Interviewer: The target is a Fido domain-containing protein from Lactobacillus: MVNYLSEVDILTINARIIQREGEKHQVSHVRDAEALHFLIEQPKQISFGQELYPTFSSKAGILLIKLIKKHVFDDANKRTATIAFLLFLKRNSYHLKCSWKELADYTLSIAQVDDSELEYTDIYHWVSENIKK

The starting minibinder has 65 residues: MTEEEVKENLEYIGISVKKFKKGFGSEKAFRRQLRYMAEDEGFKETIDFLKEKGKTDDFLKKYLK

Co-folded model of the target and the binder:
Amino acid sequence: MVNYLSEVDILTINARIIQREGEKHQVSHVRDAEALHFLIEQPKQISFGQELYPTFSSKAGILLIKLIKKHVFDDANKRTATIAFLLFLKRNSYHLKCSWKELADYTLSIAQVDDSELEYTDIYHWVSENIKK
Amino acid sequence: MTEEEVKENLEYIGISVKKFKKGFGSEKAFRRQLRYMAEDEGFKETIDFLKEKGKTDDFLKKYLK
Repeated sequence: MVNYLSEVDILTINARIIQREGEKHQVSHVRDAEALHFLIEQPKQISFGQELYPTFSSKAGILLIKLIKKHVFDDANKRTATIAFLLFLKRNSYHLKCSWKELADYTLSIAQVDDSELEYTDIYHWVSENIKK
Repeated sequence: MTEEEVKENLEYIGISVKKFKKGFGSEKAFRRQLRYMAEDEGFKETIDFLKEKGKTDDFLKKYLK
């Protein structure tokens, strides 16, 4: 059984990140609420009786990708995506095998590649090699 | 957690309870949301996680925006 994140979880993470920046007029703003709704449901998707993301690594990977790429928030989308990914691991009893820097560098590499050029299965594979129970 | 603890945690993450309440059409809808969040183990886990991960966010700020 997979313990998924909710919209509340993502909103909470972004709100805390923005608050910690300390800027006087900056607030957490959902730029695209519909995108948030869909990306939370995306890891659970079933098509023709089969899960589109059948492994935990594919579920965690697609969540990471979509939080980075979909610009749900006005600010801190990459950090929100990274911290949400770590929460998803913890909630499912997984541990990160690589360093914080390695994860941050990987997150940045995903952000810098055009969505049309992303190799999604390579990302799922990277996740599988860098997490453990 | 209690509904009052939910309000405290909203303030902890910078969400004014007064403004949050204004987003609901009725007191009943607001109280239902508070109860939902109070009973949501996921919300509690997320708050606890964020209290532990302040240094993680400080680290990530150096590399991510």

Where does it sit?

Designer: On a mostly helical target surface, where hydrophobic Val8, Leu86, Leu87 and Trp100 lie among arginines and lysines. The binder's fourth helix supplies most contacts. All structures and outcomes here are computed, not measured.

Interviewer: The first step mutates the binder with p.Ile15Val and p.Thr46Phe. What happens?

Designer: Ile15 touches target Ala15; Thr46 hydrogen-bonds to target Asp9 and Arg91 and meets Thr12 and Leu87. Predicted affinity is lower, with no reliable pose. Phenylalanine may be too bulky, though either mutation could be responsible.

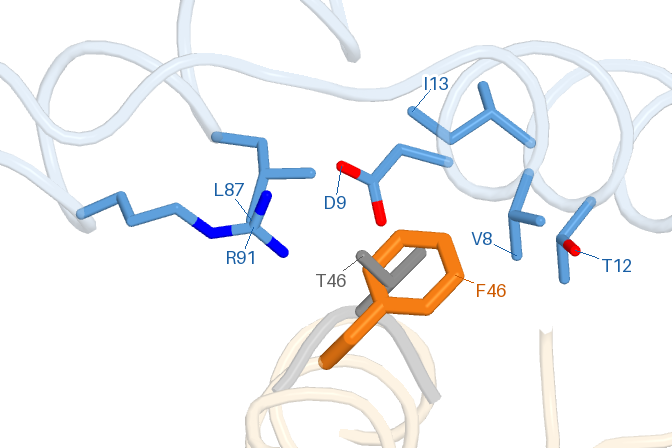
Binder p.Thr46Phe near target Asp9, Leu87 and Arg91, with the old side chain gray, the new orange and target residues blue. Each close-up shows one of several predicted models, with close polar atoms joined by dashes; the discussion ignores those that don't recur across predictions.

Interviewer: And p.Gly14Thr with p.Tyr63Trp?

Designer: Gly14 grazes target Gln19, and Tyr63 rests on target Lys101. The pair lowers predicted affinity. Its placement is uncertain, so contacts cannot explain why.

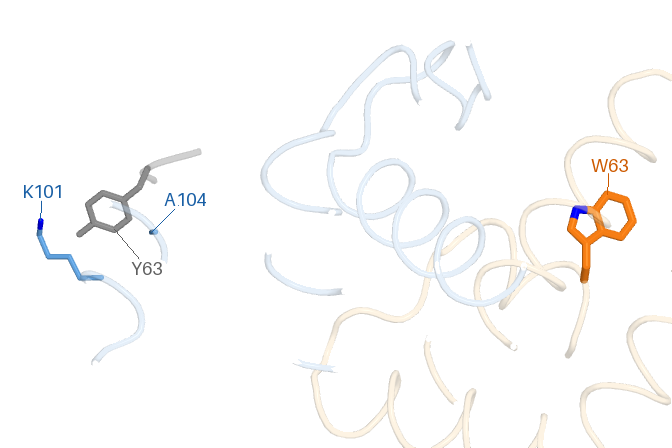
p.Tyr63Trp, overlaid on the earlier pose, near target Lys101 and Ala104.

Interviewer: What about p.Gly14Tyr alone?

Designer: Replacing that glycine beside target Gln19 gives lower predicted affinity and no dependable pose. The loop may need glycine's backbone freedom.

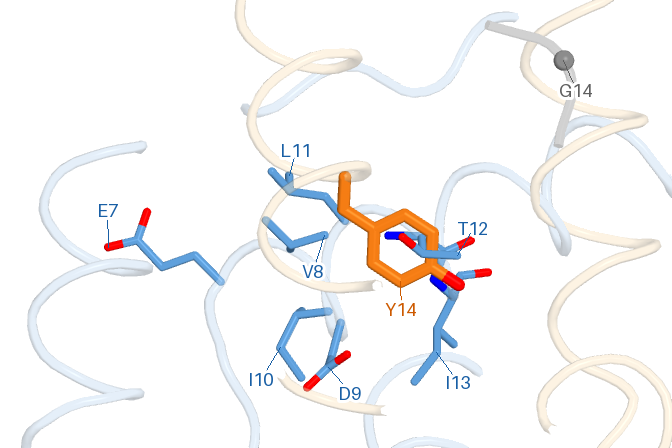
p.Gly14Tyr, overlaid on the earlier pose, with target Leu11 and Thr12.

Interviewer: How about p.Lys53His with p.Phe59Leu?

Designer: Lys53 brushes target Trp100; Phe59 lies against both Trp100 and Lys101. Predicted affinity is about unchanged. Histidine skims target Lys90 and leucine has no steady partner, so the phenylalanine contact seems dispensable here.

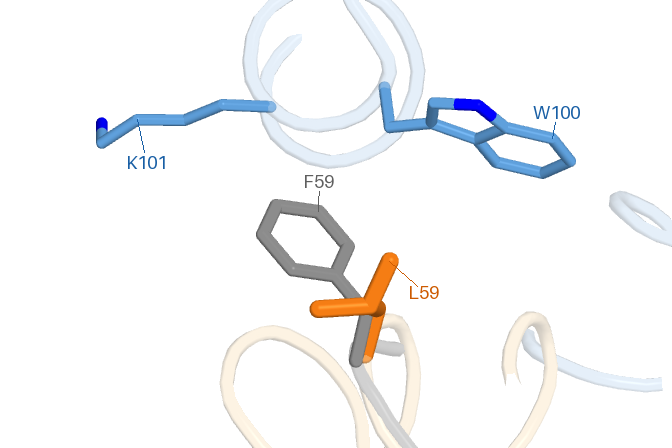
p.Phe59Leu beside target Trp100 and Lys101.

Interviewer: And p.Lys61Arg?

Designer: Lys61 sits against the similarly charged target Arg79. Predicted affinity stays about level, leaving the start as the incumbent, our best so far. Arginine hydrogen-bonds to target Arg20's backbone, but repulsion and the loss of binder Asp57's salt bridge to Arg79 may offset that.

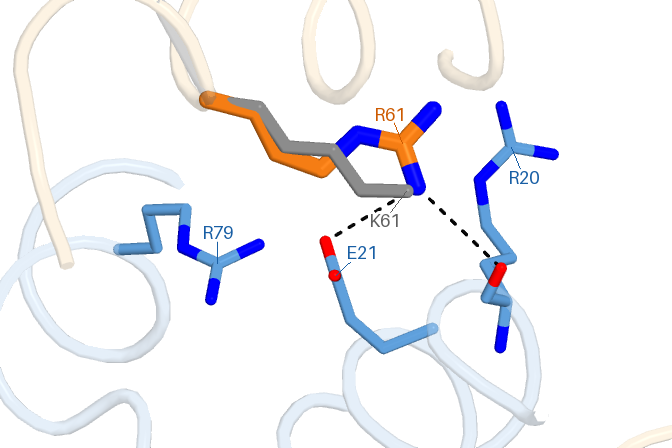
p.Lys61Arg among target Arg20, Glu21 and Arg79.

Interviewer: What do p.Asp40Met and p.Thr46Val do?

Designer: Asp40 hardly reaches target Ser6, while Thr46 hydrogen-bonds to target Asp9 and Arg91. Predicted affinity is far higher, and this becomes the incumbent. Methionine covers target Ser6 and Val8; valine nestles against target Thr12 and Leu87. Binder Ser16 and Lys19 also engage target Gln19. Nonpolar packing plausibly outweighs the lost hydrogen bonds, but neither mutation earns sole credit.

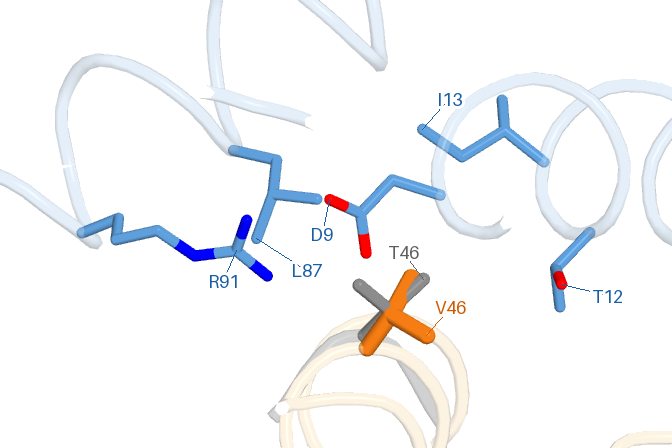
p.Thr46Val among target Asp9, Thr12, Leu87 and Arg91.

Interviewer: From there, p.Gly54Lys?

Designer: Gly54's backbone hydrogen-bonds to target Arg20. This step sends predicted affinity far lower. Lysine loses that bond and presses a positive charge against Arg20, probably repelling it.

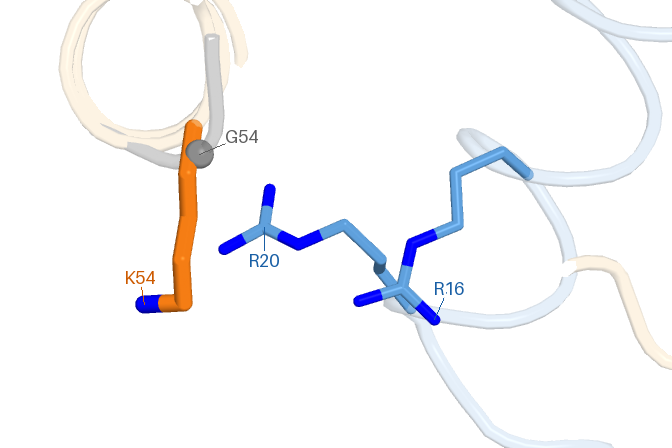
p.Gly54Lys near target Arg16 and Arg20.

Interviewer: And p.Gly23Ser with p.Phe24Leu?

Designer: Gly23 skims the target's Val27 to His29 loop, and Phe24 grazes target Leu11. Predicted affinity is much lower. Serine meets Val27 and Ser28, leucine finds no lasting contact, and binder Phe20 leaves Leu11, suggesting disturbed local packing.

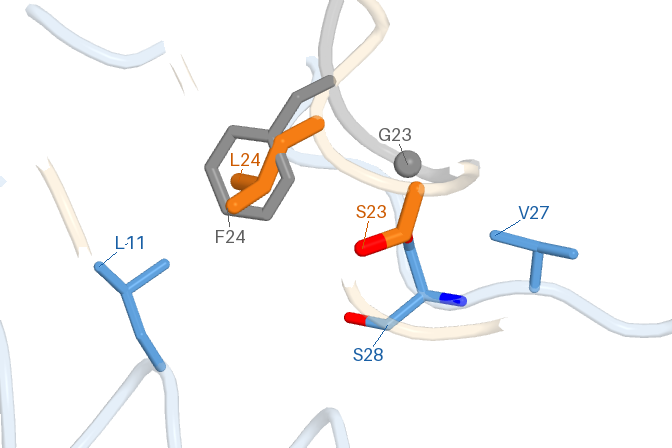
p.Gly23Ser and p.Phe24Leu with target Leu11, Val27 and Ser28.

Interviewer: What of p.Asp57Trp with p.Tyr63Asp?

Designer: In the incumbent, Asp57 forms salt bridges with target Arg16 and Arg20; Tyr63 leans on target Lys101. The result is far lower predicted affinity. Tryptophan lies against those arginines without balancing their charge. The new aspartate pairs with Lys101 but approaches target Asp105, so both mutations may carry electrostatic costs.

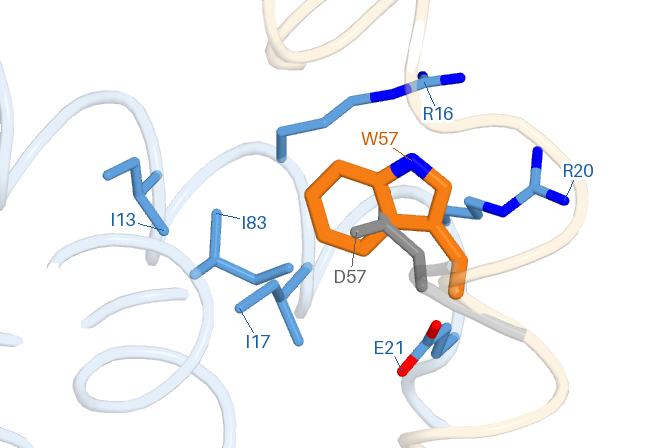
p.Asp57Trp beside target Arg16, Ile17 and Arg20.

Interviewer: Next, p.Gln33Met with p.Lys61Glu?

Designer: Gln33 touches target Leu11, and Lys61 hydrogen-bonds to target Glu21's backbone. Predicted affinity comes out lower. Both replacements keep their neighbors, but that bond disappears, as does binder Asp57's bridge to target Arg20. Either loss might matter.

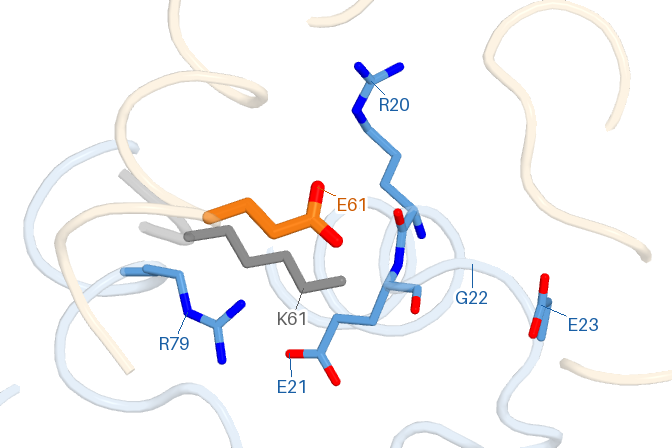
p.Lys61Glu near target Arg20, Glu21 and Arg79.

Interviewer: And p.Phe24Trp with p.Leu50Arg?

Designer: Phe24 brushes target Leu11; Leu50 fits against target Thr12, Ile13 and Arg16. Predicted affinity is far lower, without a trustworthy pose. Placing positive charge beside Arg16 is one possible cause.

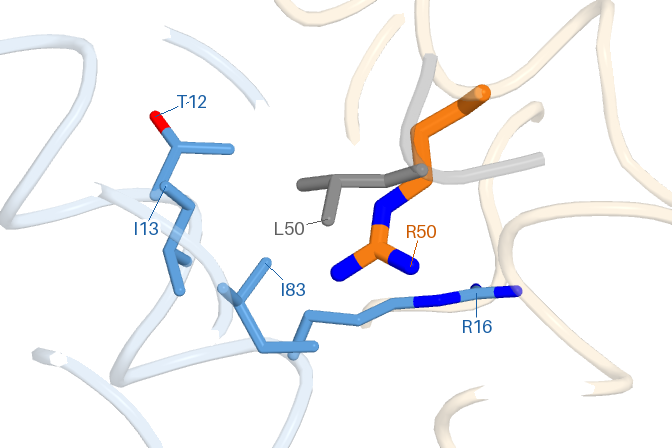
p.Leu50Arg among target Thr12, Ile13 and Arg16.

Interviewer: How do p.Phe43Arg and p.Leu64Ser fare?

Designer: Phe43 covers target Val8, while Leu64 tucks among target Lys78, Arg79, Ala104, Thr107 and Leu108. Together they make predicted affinity much lower. No convincing pose emerges, perhaps because both hydrophobic anchors turn polar.

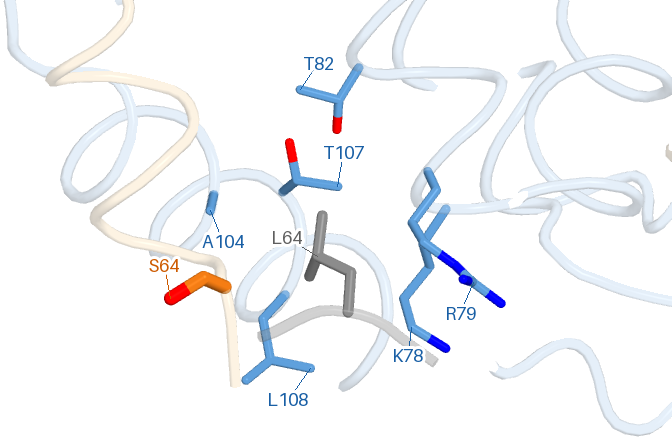
p.Leu64Ser, overlaid on the earlier pose, near target Ala104, Thr107 and Leu108.

Interviewer: What about p.Thr56Leu?

Designer: Thr56 contacts target Trp100. Predicted affinity is higher, so the mutation joins the incumbent. Leucine keeps Trp100 and reaches target Ile83 and Leu86, probably filling this hydrophobic patch better than the shorter, polar threonine.

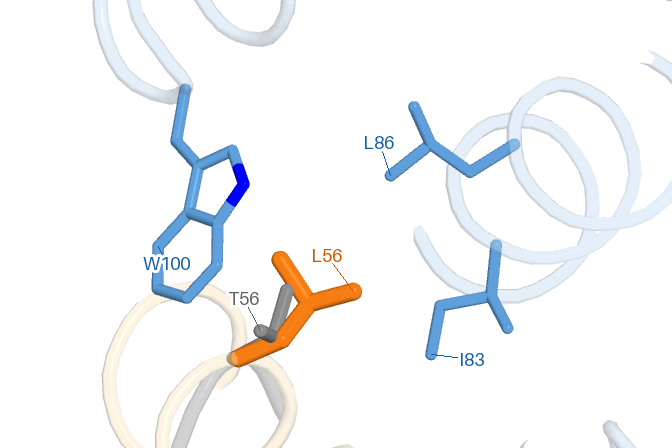
p.Thr56Leu with target Ile83, Leu86 and Trp100.

Interviewer: Then p.Tyr36Lys with p.Lys61Asn?

Designer: Tyr36 now rests on target Val8, and Lys61 bonds to target Glu21's backbone. The pair gives higher predicted affinity, and both carry forward. The new lysine only grazes Val8, while asparagine hydrogen-bonds to target Arg79. A neutral partner may suit that arginine, though this step cannot separate the mutations.

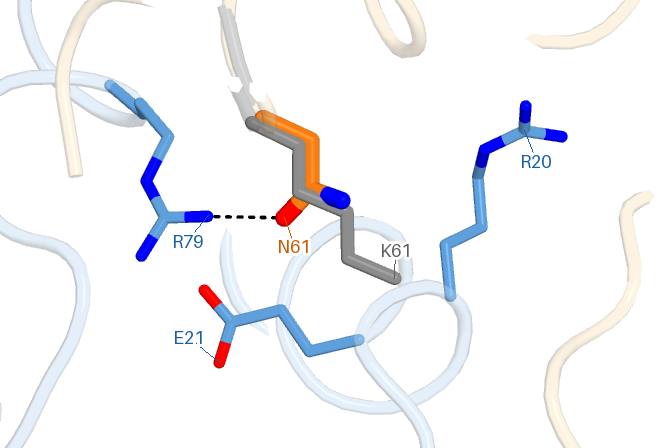
p.Lys61Asn among target Arg20, Glu21 and Arg79.

Interviewer: And p.Glu52Met?

Designer: Glu52 forms a salt bridge with target Lys90. Predicted affinity is lower. Methionine finds no stable partner, so the missing charge pair is the likely cost.

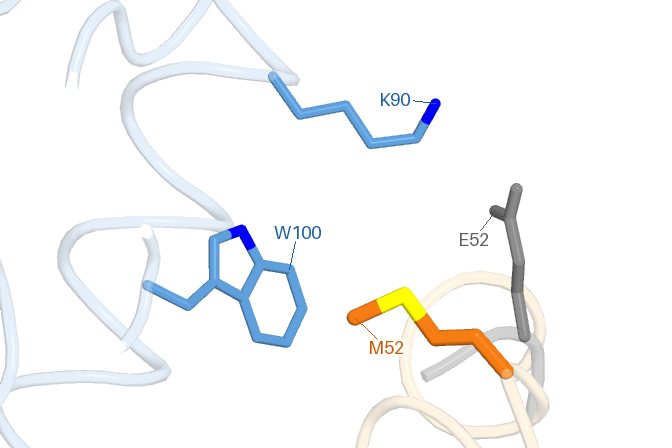
p.Glu52Met near target Lys90 and Trp100.

Interviewer: What follows from p.Ile15Phe with p.Asn61Tyr?

Designer: Ile15 lies against target Ala15, Arg16 and Gln19; Asn61 bonds to target Arg79. Predicted affinity drops far lower, and the pose is unresolved. Either aromatic ring might crowd its site.

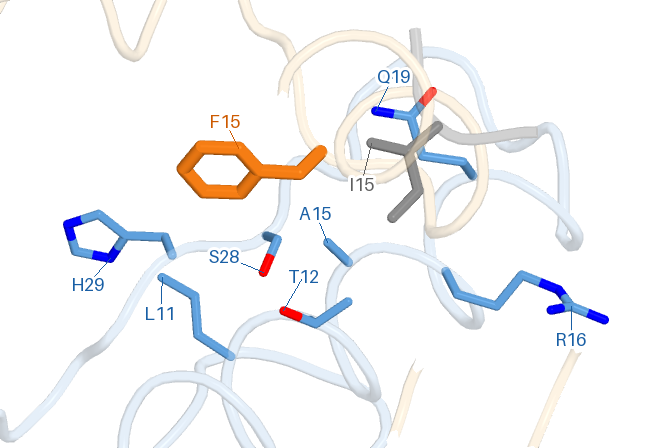
p.Ile15Phe, overlaid on the earlier pose, near target Ala15, Arg16 and Gln19.

Interviewer: And p.Leu64Tyr?

Designer: Leu64 still occupies the pocket around target Ala104 and Leu108. This mutation alone makes predicted affinity far lower, with no reliable placement. Taken with the serine variant, it suggests a pocket suited to a medium-sized, nonpolar side chain.

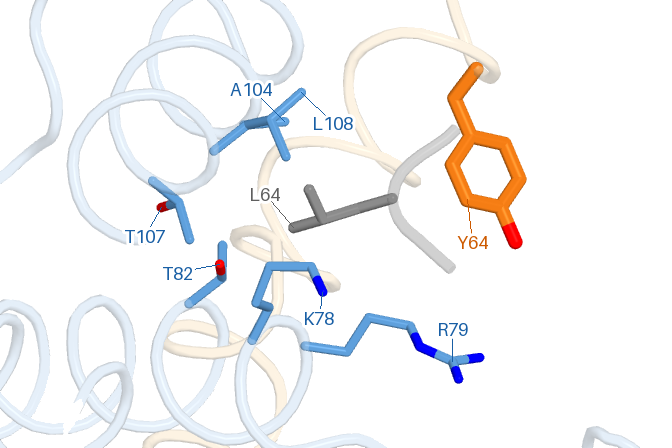
p.Leu64Tyr, overlaid on the earlier pose, near target Arg79, Ala104 and Leu108.

Interviewer: What about p.Gly14Asn with p.Asp57Glu?

Designer: Gly14 skims target Gln19, and Asp57 bridges target Arg16 and Arg20. Predicted affinity is much lower, and the pose is uncertain. Glutamate's extra length could spoil the bridges, but losing glycine could also explain it.

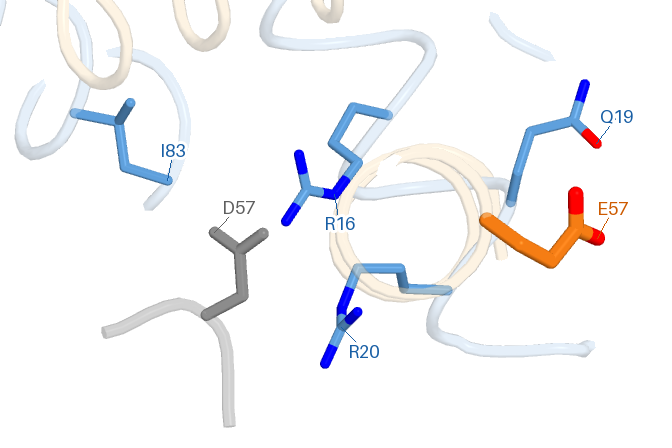
p.Asp57Glu, overlaid on the earlier pose, beside target Arg16 and Arg20.

Interviewer: Which design ranks best overall?

Designer: The one carrying p.Tyr36Lys, p.Asp40Met, p.Thr46Val, p.Thr56Leu and p.Lys61Asn. Its modelled interface is confident, and its predicted affinity is far higher than the start's: MTEEEVKENLEYIGISVKKFKKGFGSEKAFRRQLRKMAEMEGFKEVIDFLKEKGKLDDFLNKYLK

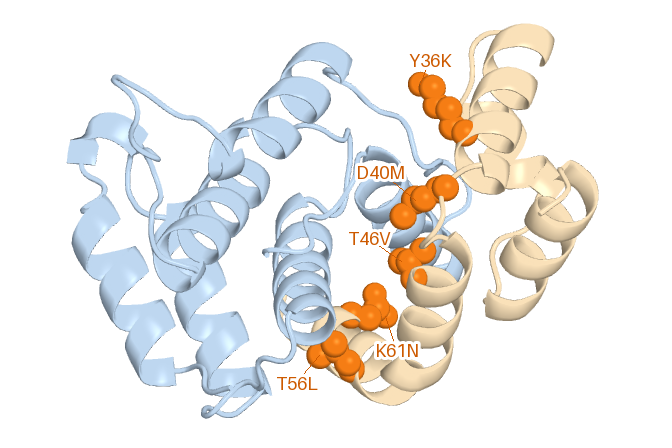
The final complex, target pale blue and binder pale orange, with side chains that differ from the start as orange spheres.

Interviewer: So what does this target want from a binder?

Designer: The predictions favor closely fitting nonpolar side chains: binder Leu56 against target Leu86 and Trp100, and binder Leu64 by target Ala104 and Leu108. Paired mutations give less direct support to binder Met40 and Phe43 over target Val8, Val46 on target Leu87, and Ile15 and Leu50 around target Arg16.

They also favor acids facing the target's positive charges, with binder Glu52 at Lys90 and probably Asp57 at Arg16 and Arg20. A small, neutral hydrogen-bonding residue at binder position 61 appears to suit target Arg79.

They argue against adding positive charge at binder position 54 or a bulky ring at 64, and against replacing binder Gly14. More tentatively, they discourage rings at binder positions 15 and 46 and changes to its Gly23 and Phe24.